The target is a bacterial AB hydrolase-1 domain-containing protein.

Target sequence: MMIHEYGLNNEKIVVLIHPSYVMWNYFDFVIALLKDNCHIIVPALPGYDEEHPKENFTSVEKIADDIADILIAKNIETIDVLYGCSMGGSIVLRMLVTRKIGIKNAICDGAITP

Starting minibinder sequence: SSRALRRRVARIFREFHARNRAESDLPPFSPREIARLRREYERNPELAERIEGAAAFFDFYESRLR

Folding the sequences together gives this model.
């Protein structure tokens, strides 16, 4: 799993989890607004490269664990804000329950259509 | 001040979604899986304090499974 980082000199850690069927750079507008004040981390979810990208609950659970493991390996013990929408919201909900990494605040957005 | 940052991020994403009219499907979850996850949040109120939108997410997703 590839991760993309912006604002690496900033102390506040913000992780953005993109929804299914979009590229990791879907959040470019948001990144531009936050990177001057936050260390932003965007995992590129492996859903397009797997044989079963639409796979069930275990895929979300594994992705949530993989994200936490990568961050811990980079010596990031705590996330200040964790955001996810749609599929990404499911991952956020799972990450808080597993308690594998510290999360101070999170946002789970449901449907993204008005 | 991480609560203040959460408010700023939430505001930015509200504006982002208003402009980007993107449609997306939620991943397929069974009603059993959603109910299990909801129970974890009910049993652990400290998690619910740190996350914005969990209850609304569960309600929305469950309504889509019918």
């Amino acid at each position: 799993m590839m991760i993309h980082e912006y604002g690496l000199n900033n102390e506040k850690i913000v992780v953005l989890i993109h929804p299914s069927y979009v590229m990791w750079n879907y959040f470019d507008f948001v990144i531009a607004l936050l990177k001057d004040n936050c260390h932003i981390i965007v995992p590129a979810l492996p859903g397009y490269d797997e044989e079963h990208p639409k796979e069930n609950f275990t895929s979300v659970e594994k992705i949530a664990d993989d994200i936490a493991d990568i961050l811990i390996a980079k010596n990031i013990e705590t996330i200040d804000v964790l955001y996810g929408c749609s599929m990404g919201g499911s991952i956020v909900l799972r990450m808080l329950v597993t308690r594998k990494i510290g999360i101070k605040n999170a946002i789970c957005d449901g449907a993204i259509t008005p | 001040s991480s609560r203040a940052l959460r408010r700023r991020v939430a505001r930015i994403f509200r504006e982002f979604h208003a402009r980007n009219r993107a449609e997306s499907d939620l991943p397929p979850f069974s009603p059993r899986e959603i109910a299990r996850l909801r129970r974890e949040y009910e049993r652990n109120p400290e998690l619910a304090e740190r996350i914005e939108g969990a209850a609304a997410f569960f309600d929305f997703y469950e309504s889509r499974l019918r």

All structures and binding outcomes here are computational predictions, and none has been measured.

## Round 1: E46I

E46I replaces a glutamate in binder helix 3 that forms a salt bridge with target R99. Our model estimates that the mutation greatly diminishes binding relative to the starting design, which remains the baseline. The variant cannot be placed reliably on the target, so the cause is uncertain. Beyond losing the charge pair, the helix may accommodate a β-branched side chain poorly.

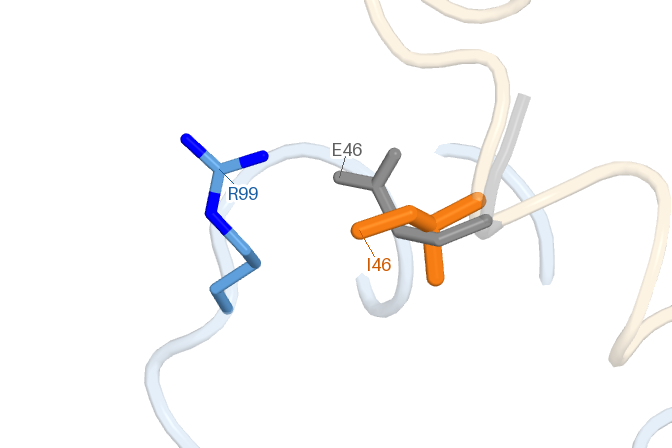
E46I beside target R99, with the old side chain gray, the new one orange and the target blue. Here and below, any dashes link polar atoms that lie close in one sampled model; the text follows the consensus of the predictions, so the two can differ.

## Round 2: D25G

D25G alters a binder loop residue whose backbone hydrogen-bonds to target S86. Binding is expected to fall sharply, and the baseline stands. G25 only grazes target Y21, and binder Y41 loses target L96, although helix 2 gains contacts with target E61, S90 and R94. Glycine may make this part of the loop too flexible to hold its backbone in place.

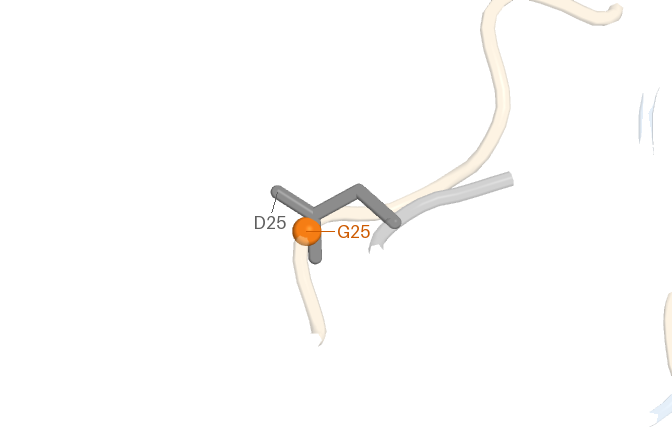
D25G, with the old binder overlaid on the new pose and no target residue near enough to draw.

## Round 3: L5D, F13Q and G53E

In binder helix 1, L5D replaces a leucine touching target K12, V14, C38 and V81, and F13Q a ring nestled among target L16, F27, V30 and Y83. G53E alters a loop glycine that brushes target C108. Predicted recognition of the target is far poorer than for the baseline, and the set is dropped. No dependable pose emerges. Polar groups probably suit these largely hydrophobic patches badly, but no single mutation can be blamed.

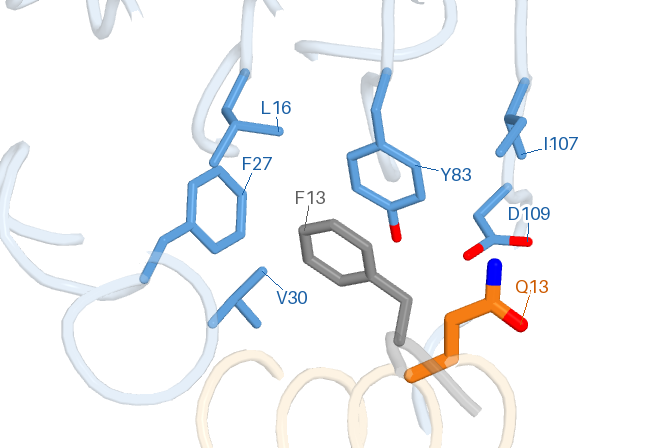
F13Q overlaid on the earlier pose, among target L16, F27, V30, Y83, I107 and D109.

## Round 4: N44Q

N44Q lengthens a binder loop residue that hydrogen-bonds to target R99. The binder carrying it outperforms the baseline in predicted binding and takes its place. Q44 keeps that bond, rests against R99 and adds a hydrogen bond to the target V97 backbone, plausibly through its extra reach. Binder R36 and E40 gain salt bridges to target E61 and R94, respectively, while binder Y41 loses contacts with target L93 and L96.

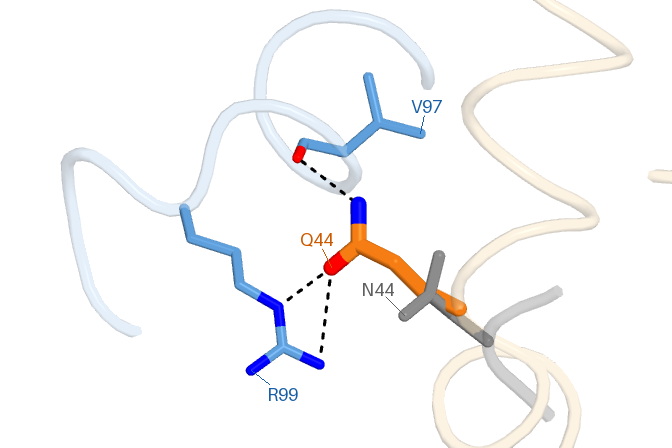
N44Q with target V97 and R99.

## Round 5: P28A

P28A replaces a binder loop proline lying against target F57 and M87. Our model estimates essentially unchanged binding, so the baseline is kept. Alanine retains only the target F57 contact, suggesting that the proline ring contributes little.

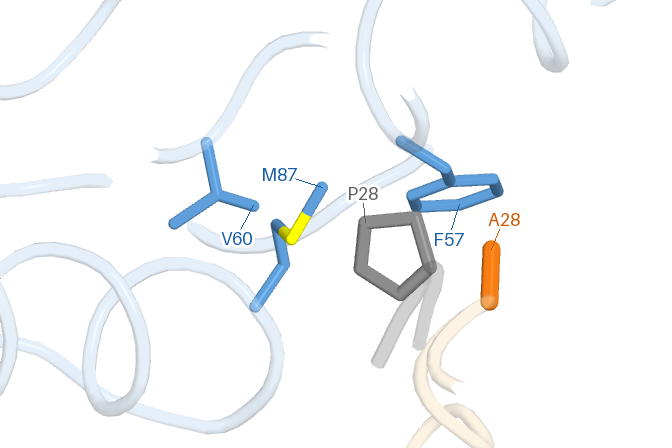
P28A near target F57, V60 and M87.

## Round 6: E23L

E23L changes a binder loop residue with no consistent target partner. Binding is expected to stay level with the baseline, and the mutation is not adopted. L23 meets target Y26 and I112, but added hydrophobic contact here apparently brings no net benefit.

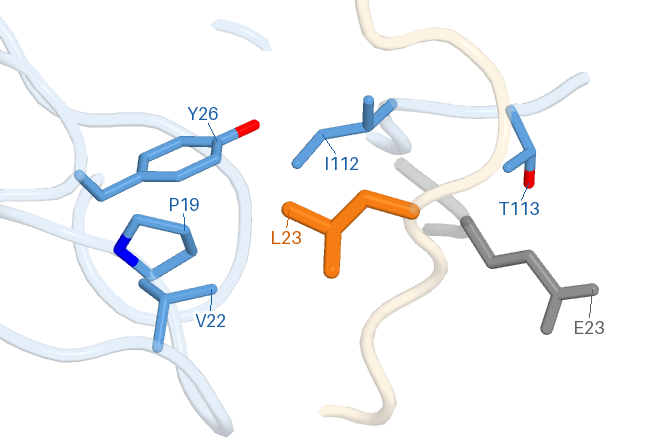
E23L with target P19, V22, Y26, I112 and T113.

## Round 7: P28G, R36E and R50L

P28G removes the binder proline touching target F57 and M87. R36E reverses a helix 2 charge paired with target E61 but close to target R94. R50L replaces a helix 3 arginine that contacts target I103, K104 and A106 and lies near target R99. Predicted recognition improves, and this variant becomes the baseline.

G28 skims target V60 and M87, and E36 has no stable partner. L50 keeps the backbone hydrogen bond to target A106 and settles against target L96. Binder residues 22–24 also gain contacts. Relief of repulsion between arginines and the new hydrophobic packing may both help, although the mutations' contributions cannot be separated.

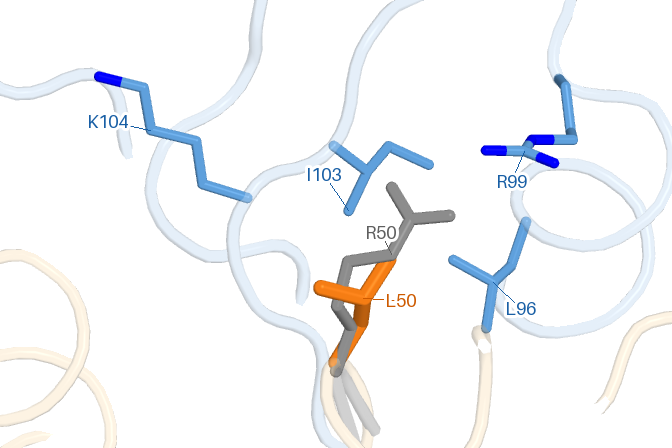
R50L among target L96, R99, I103 and K104.

## Round 8: L37E, E46R and L47F

L37E replaces a binder helix 2 leucine resting on target L93, R94 and V97. In helix 3, E46R reverses the charge facing target R99, and L47F enlarges a residue touching target L96 and V97. This binder falls far short of the baseline in modelled binding and is discarded.

E37 pairs with target R94 but sits near target E61, R46 faces the like-charged R99, and F47 keeps the leucine's partners. Binder Q44 also loses its bond to target V97. Repulsion and lost hydrophobic packing are plausible joint causes.

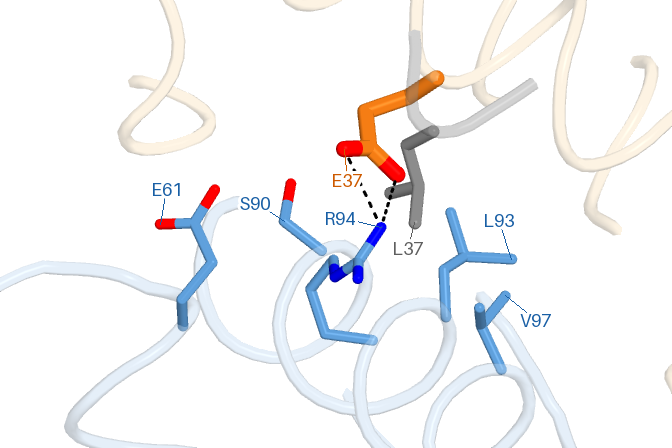
L37E with target E61, S90, L93, R94 and V97.

## Round 9: F29M

F29M replaces a binder loop phenylalanine contacting target V60, E61 and S90. Our model estimates that it boosts binding, and it joins the baseline. M29 keeps target V60 and S90, and binder S24 gains a hydrogen bond to target S20. Binder R6 loses its hydrogen bond to target N105, and binder E23 leaves target P114. The more flexible methionine may let the loop seat better.

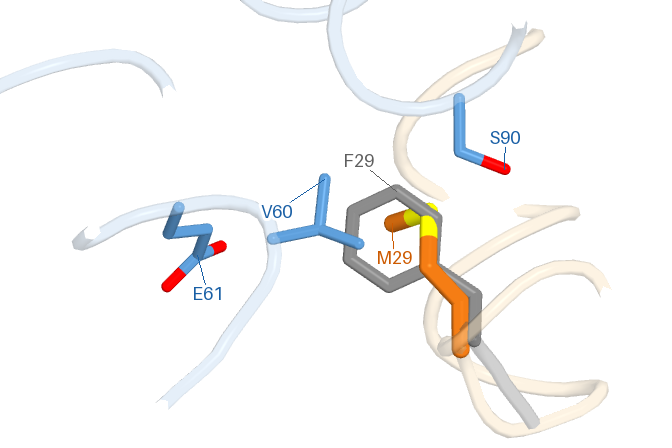
F29M beside target V60, E61 and S90.

## Round 10: E52D

E52D shortens a binder loop residue whose backbone pairs with that of target A106 and C108. Binding is expected to hold steady, leaving the baseline unchanged. D52 preserves the pairing, which probably depends little on side-chain length, while binder R3 loses a hydrogen bond to target N105.

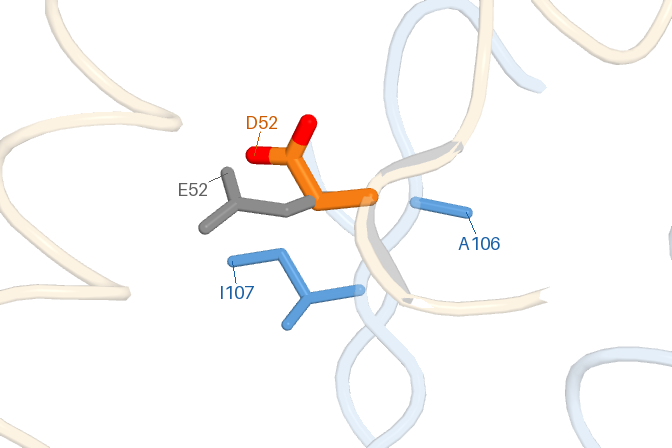
E52D alongside target A106 and I107.

## Round 11: M29L, E40K and E52D

M29L alters the binder residue on target V60 and S90, and E40K a helix 2 glutamate that pairs with target R94 and touches V97. E52D again shortens the residue bonded to target A106 and C108. Predicted recognition is much poorer than for the baseline, which is retained.

The model finds no trustworthy pose. Since E52D alone is tolerated, suspicion falls on lysine repelling target R94 or branched leucine fitting poorly at position 29, though neither is tested alone.

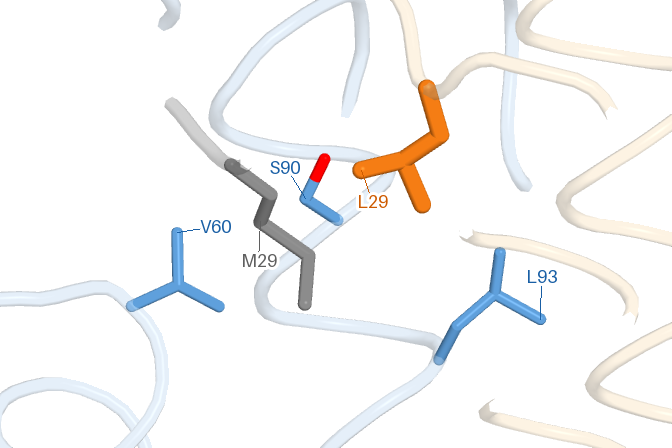
M29L overlaid on the earlier pose, near target V60, S90 and L93.

## Round 12: L26D

L26D changes a binder loop leucine that touches target Y21 and shares a backbone hydrogen bond with target M87. This binder roughly matches the baseline in predicted binding and is not carried forward. D26 keeps both contacts and adds hydrogen bonds to Y21 and, through its backbone, to target S20 and S86. The cost of stripping water from aspartate may offset these gains.

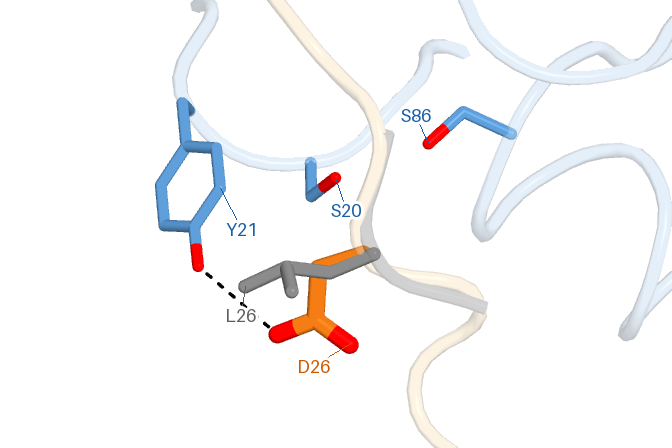
L26D with target S20, Y21 and S86.

## Round 13: P27M, Q44W and I51Y

These mutations all lie in binder loops. P27M replaces a proline whose backbone bonds to target S90, Q44W the glutamine bonded to target V97 and R99, and I51Y an isoleucine among target L93, L96, A106 and C108. Our model estimates greatly diminished binding, so the baseline stands. Without a reliable pose, crowding by the aromatic rings and loss of the glutamine's bonds remain only possible explanations.

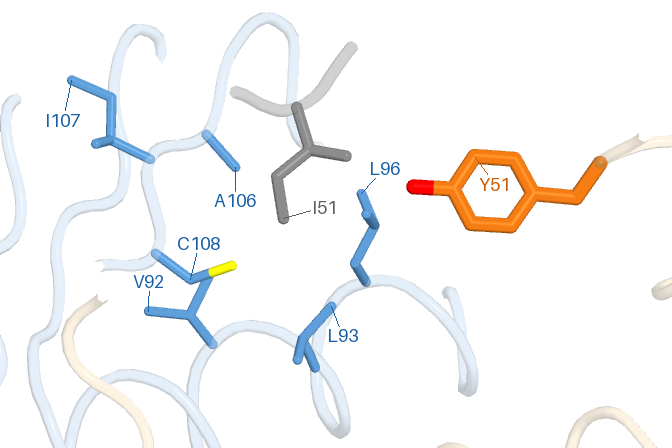
I51Y overlaid on the earlier pose, among target V92, L93, L96, A106, I107 and C108.

## Round 14: R21G, L26D and I51T

In the binder loops, R21G removes a side chain touching target P114, L26D revisits the contact with target Y21 and M87, and I51T shrinks the residue on target L93, L96, A106 and C108. Binding is expected to remain about level with the baseline, and none is adopted.

G21 lightly touches target Y26 and I112, D26 again bonds to target Y21, and T51 keeps only L96 and A106. Position 51 seems to tolerate a smaller residue, though the accompanying mutations could mask a cost.

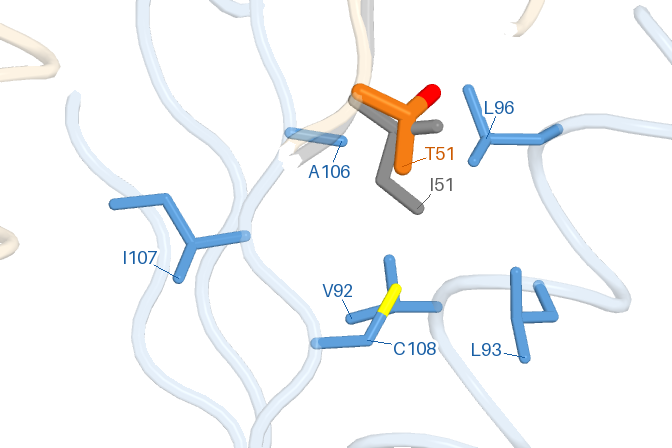
I51T among target V92, L93, L96, A106, I107 and C108.

## Round 15: D25N, E40D and E46F

D25N neutralizes a binder loop residue now resting on target A111. E40D and E46F alter the binder's salt-bridge partners for target R94 and R99, respectively. Predicted recognition is about equal to that of the baseline, which stays.

N25 keeps target A111, D40 still pairs with R94 and touches target V97, and F46 lies against R99. Aromatic packing on arginine may substitute for that salt bridge, which appears dispensable in this combination.

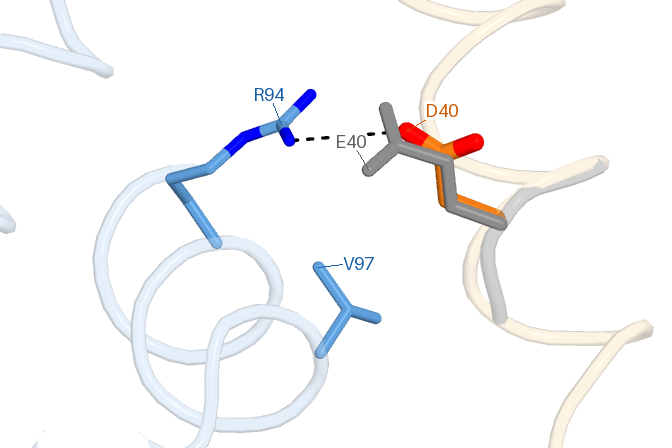
E40D beside target R94 and V97.

## Round 16: E46D

E46D shortens the binder helix 3 glutamate paired with target R99. The resulting binder matches the baseline in computed binding and does not replace it. D46 keeps the salt bridge, probably because the flexible arginine accommodates either acid.

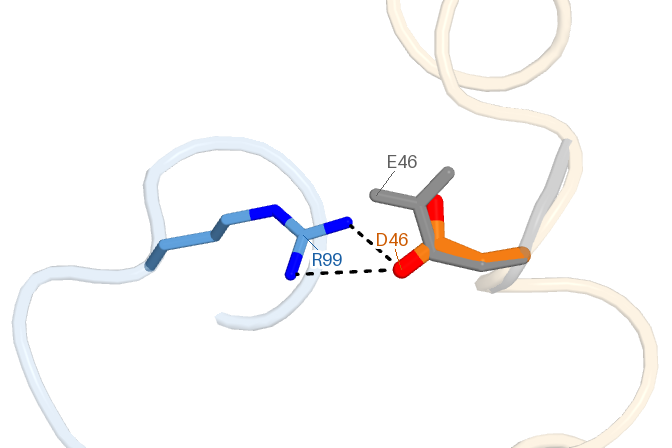
E46D with target R99.

## Final design and target preferences

The best design comes from round 9 and carries P28G, F29M, R36E, N44Q and R50L. Its predicted binding is far better than that of the start, and its interface is modelled with confidence.

Final sequence: SSRALRRRVARIFREFHARNRAESDLPGMSPREIAELRREYERQPELAELIEGAAAFFDFYESRLR

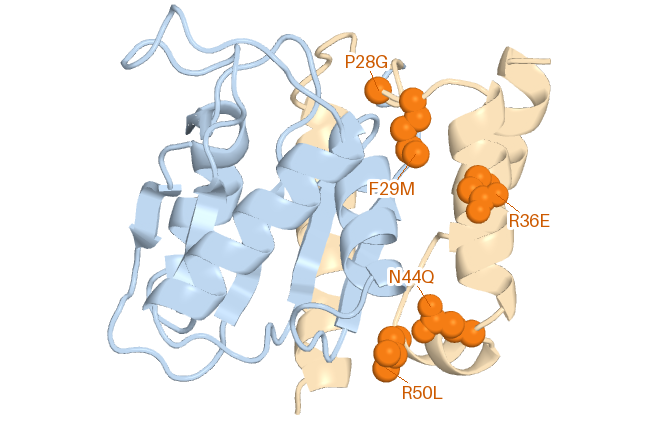
The final complex, with the target pale blue, the binder pale orange and side chains that differ from the start as orange spheres.

The predictions favor hydrophobic side chains along binder helix 1 (L5, V9, I12, F13 and F16) and around target L93, L96 and V97 (binder L37, L47, L50, I51 and F57), although this rests on contacts and combined mutations. Single mutations support methionine at binder position 29, against target V60 and S90, and glutamine at 44, reaching target V97 and R99.

Either acid at binder position 40 suits target R94, while position 46 accepts either acid or, in one combination, phenylalanine. Binder positions 24, 26, 50 and 52 supply backbone hydrogen bonds, which survive the side-chain changes tested singly at 26 and 52.

The predictions disfavor glycine at binder position 25 and isoleucine at 46. Less certainly, the combined mutations argue against polar residues at 5, 13 and 37, large aromatics at 44 and 51, and positive charges facing target R94 or R99.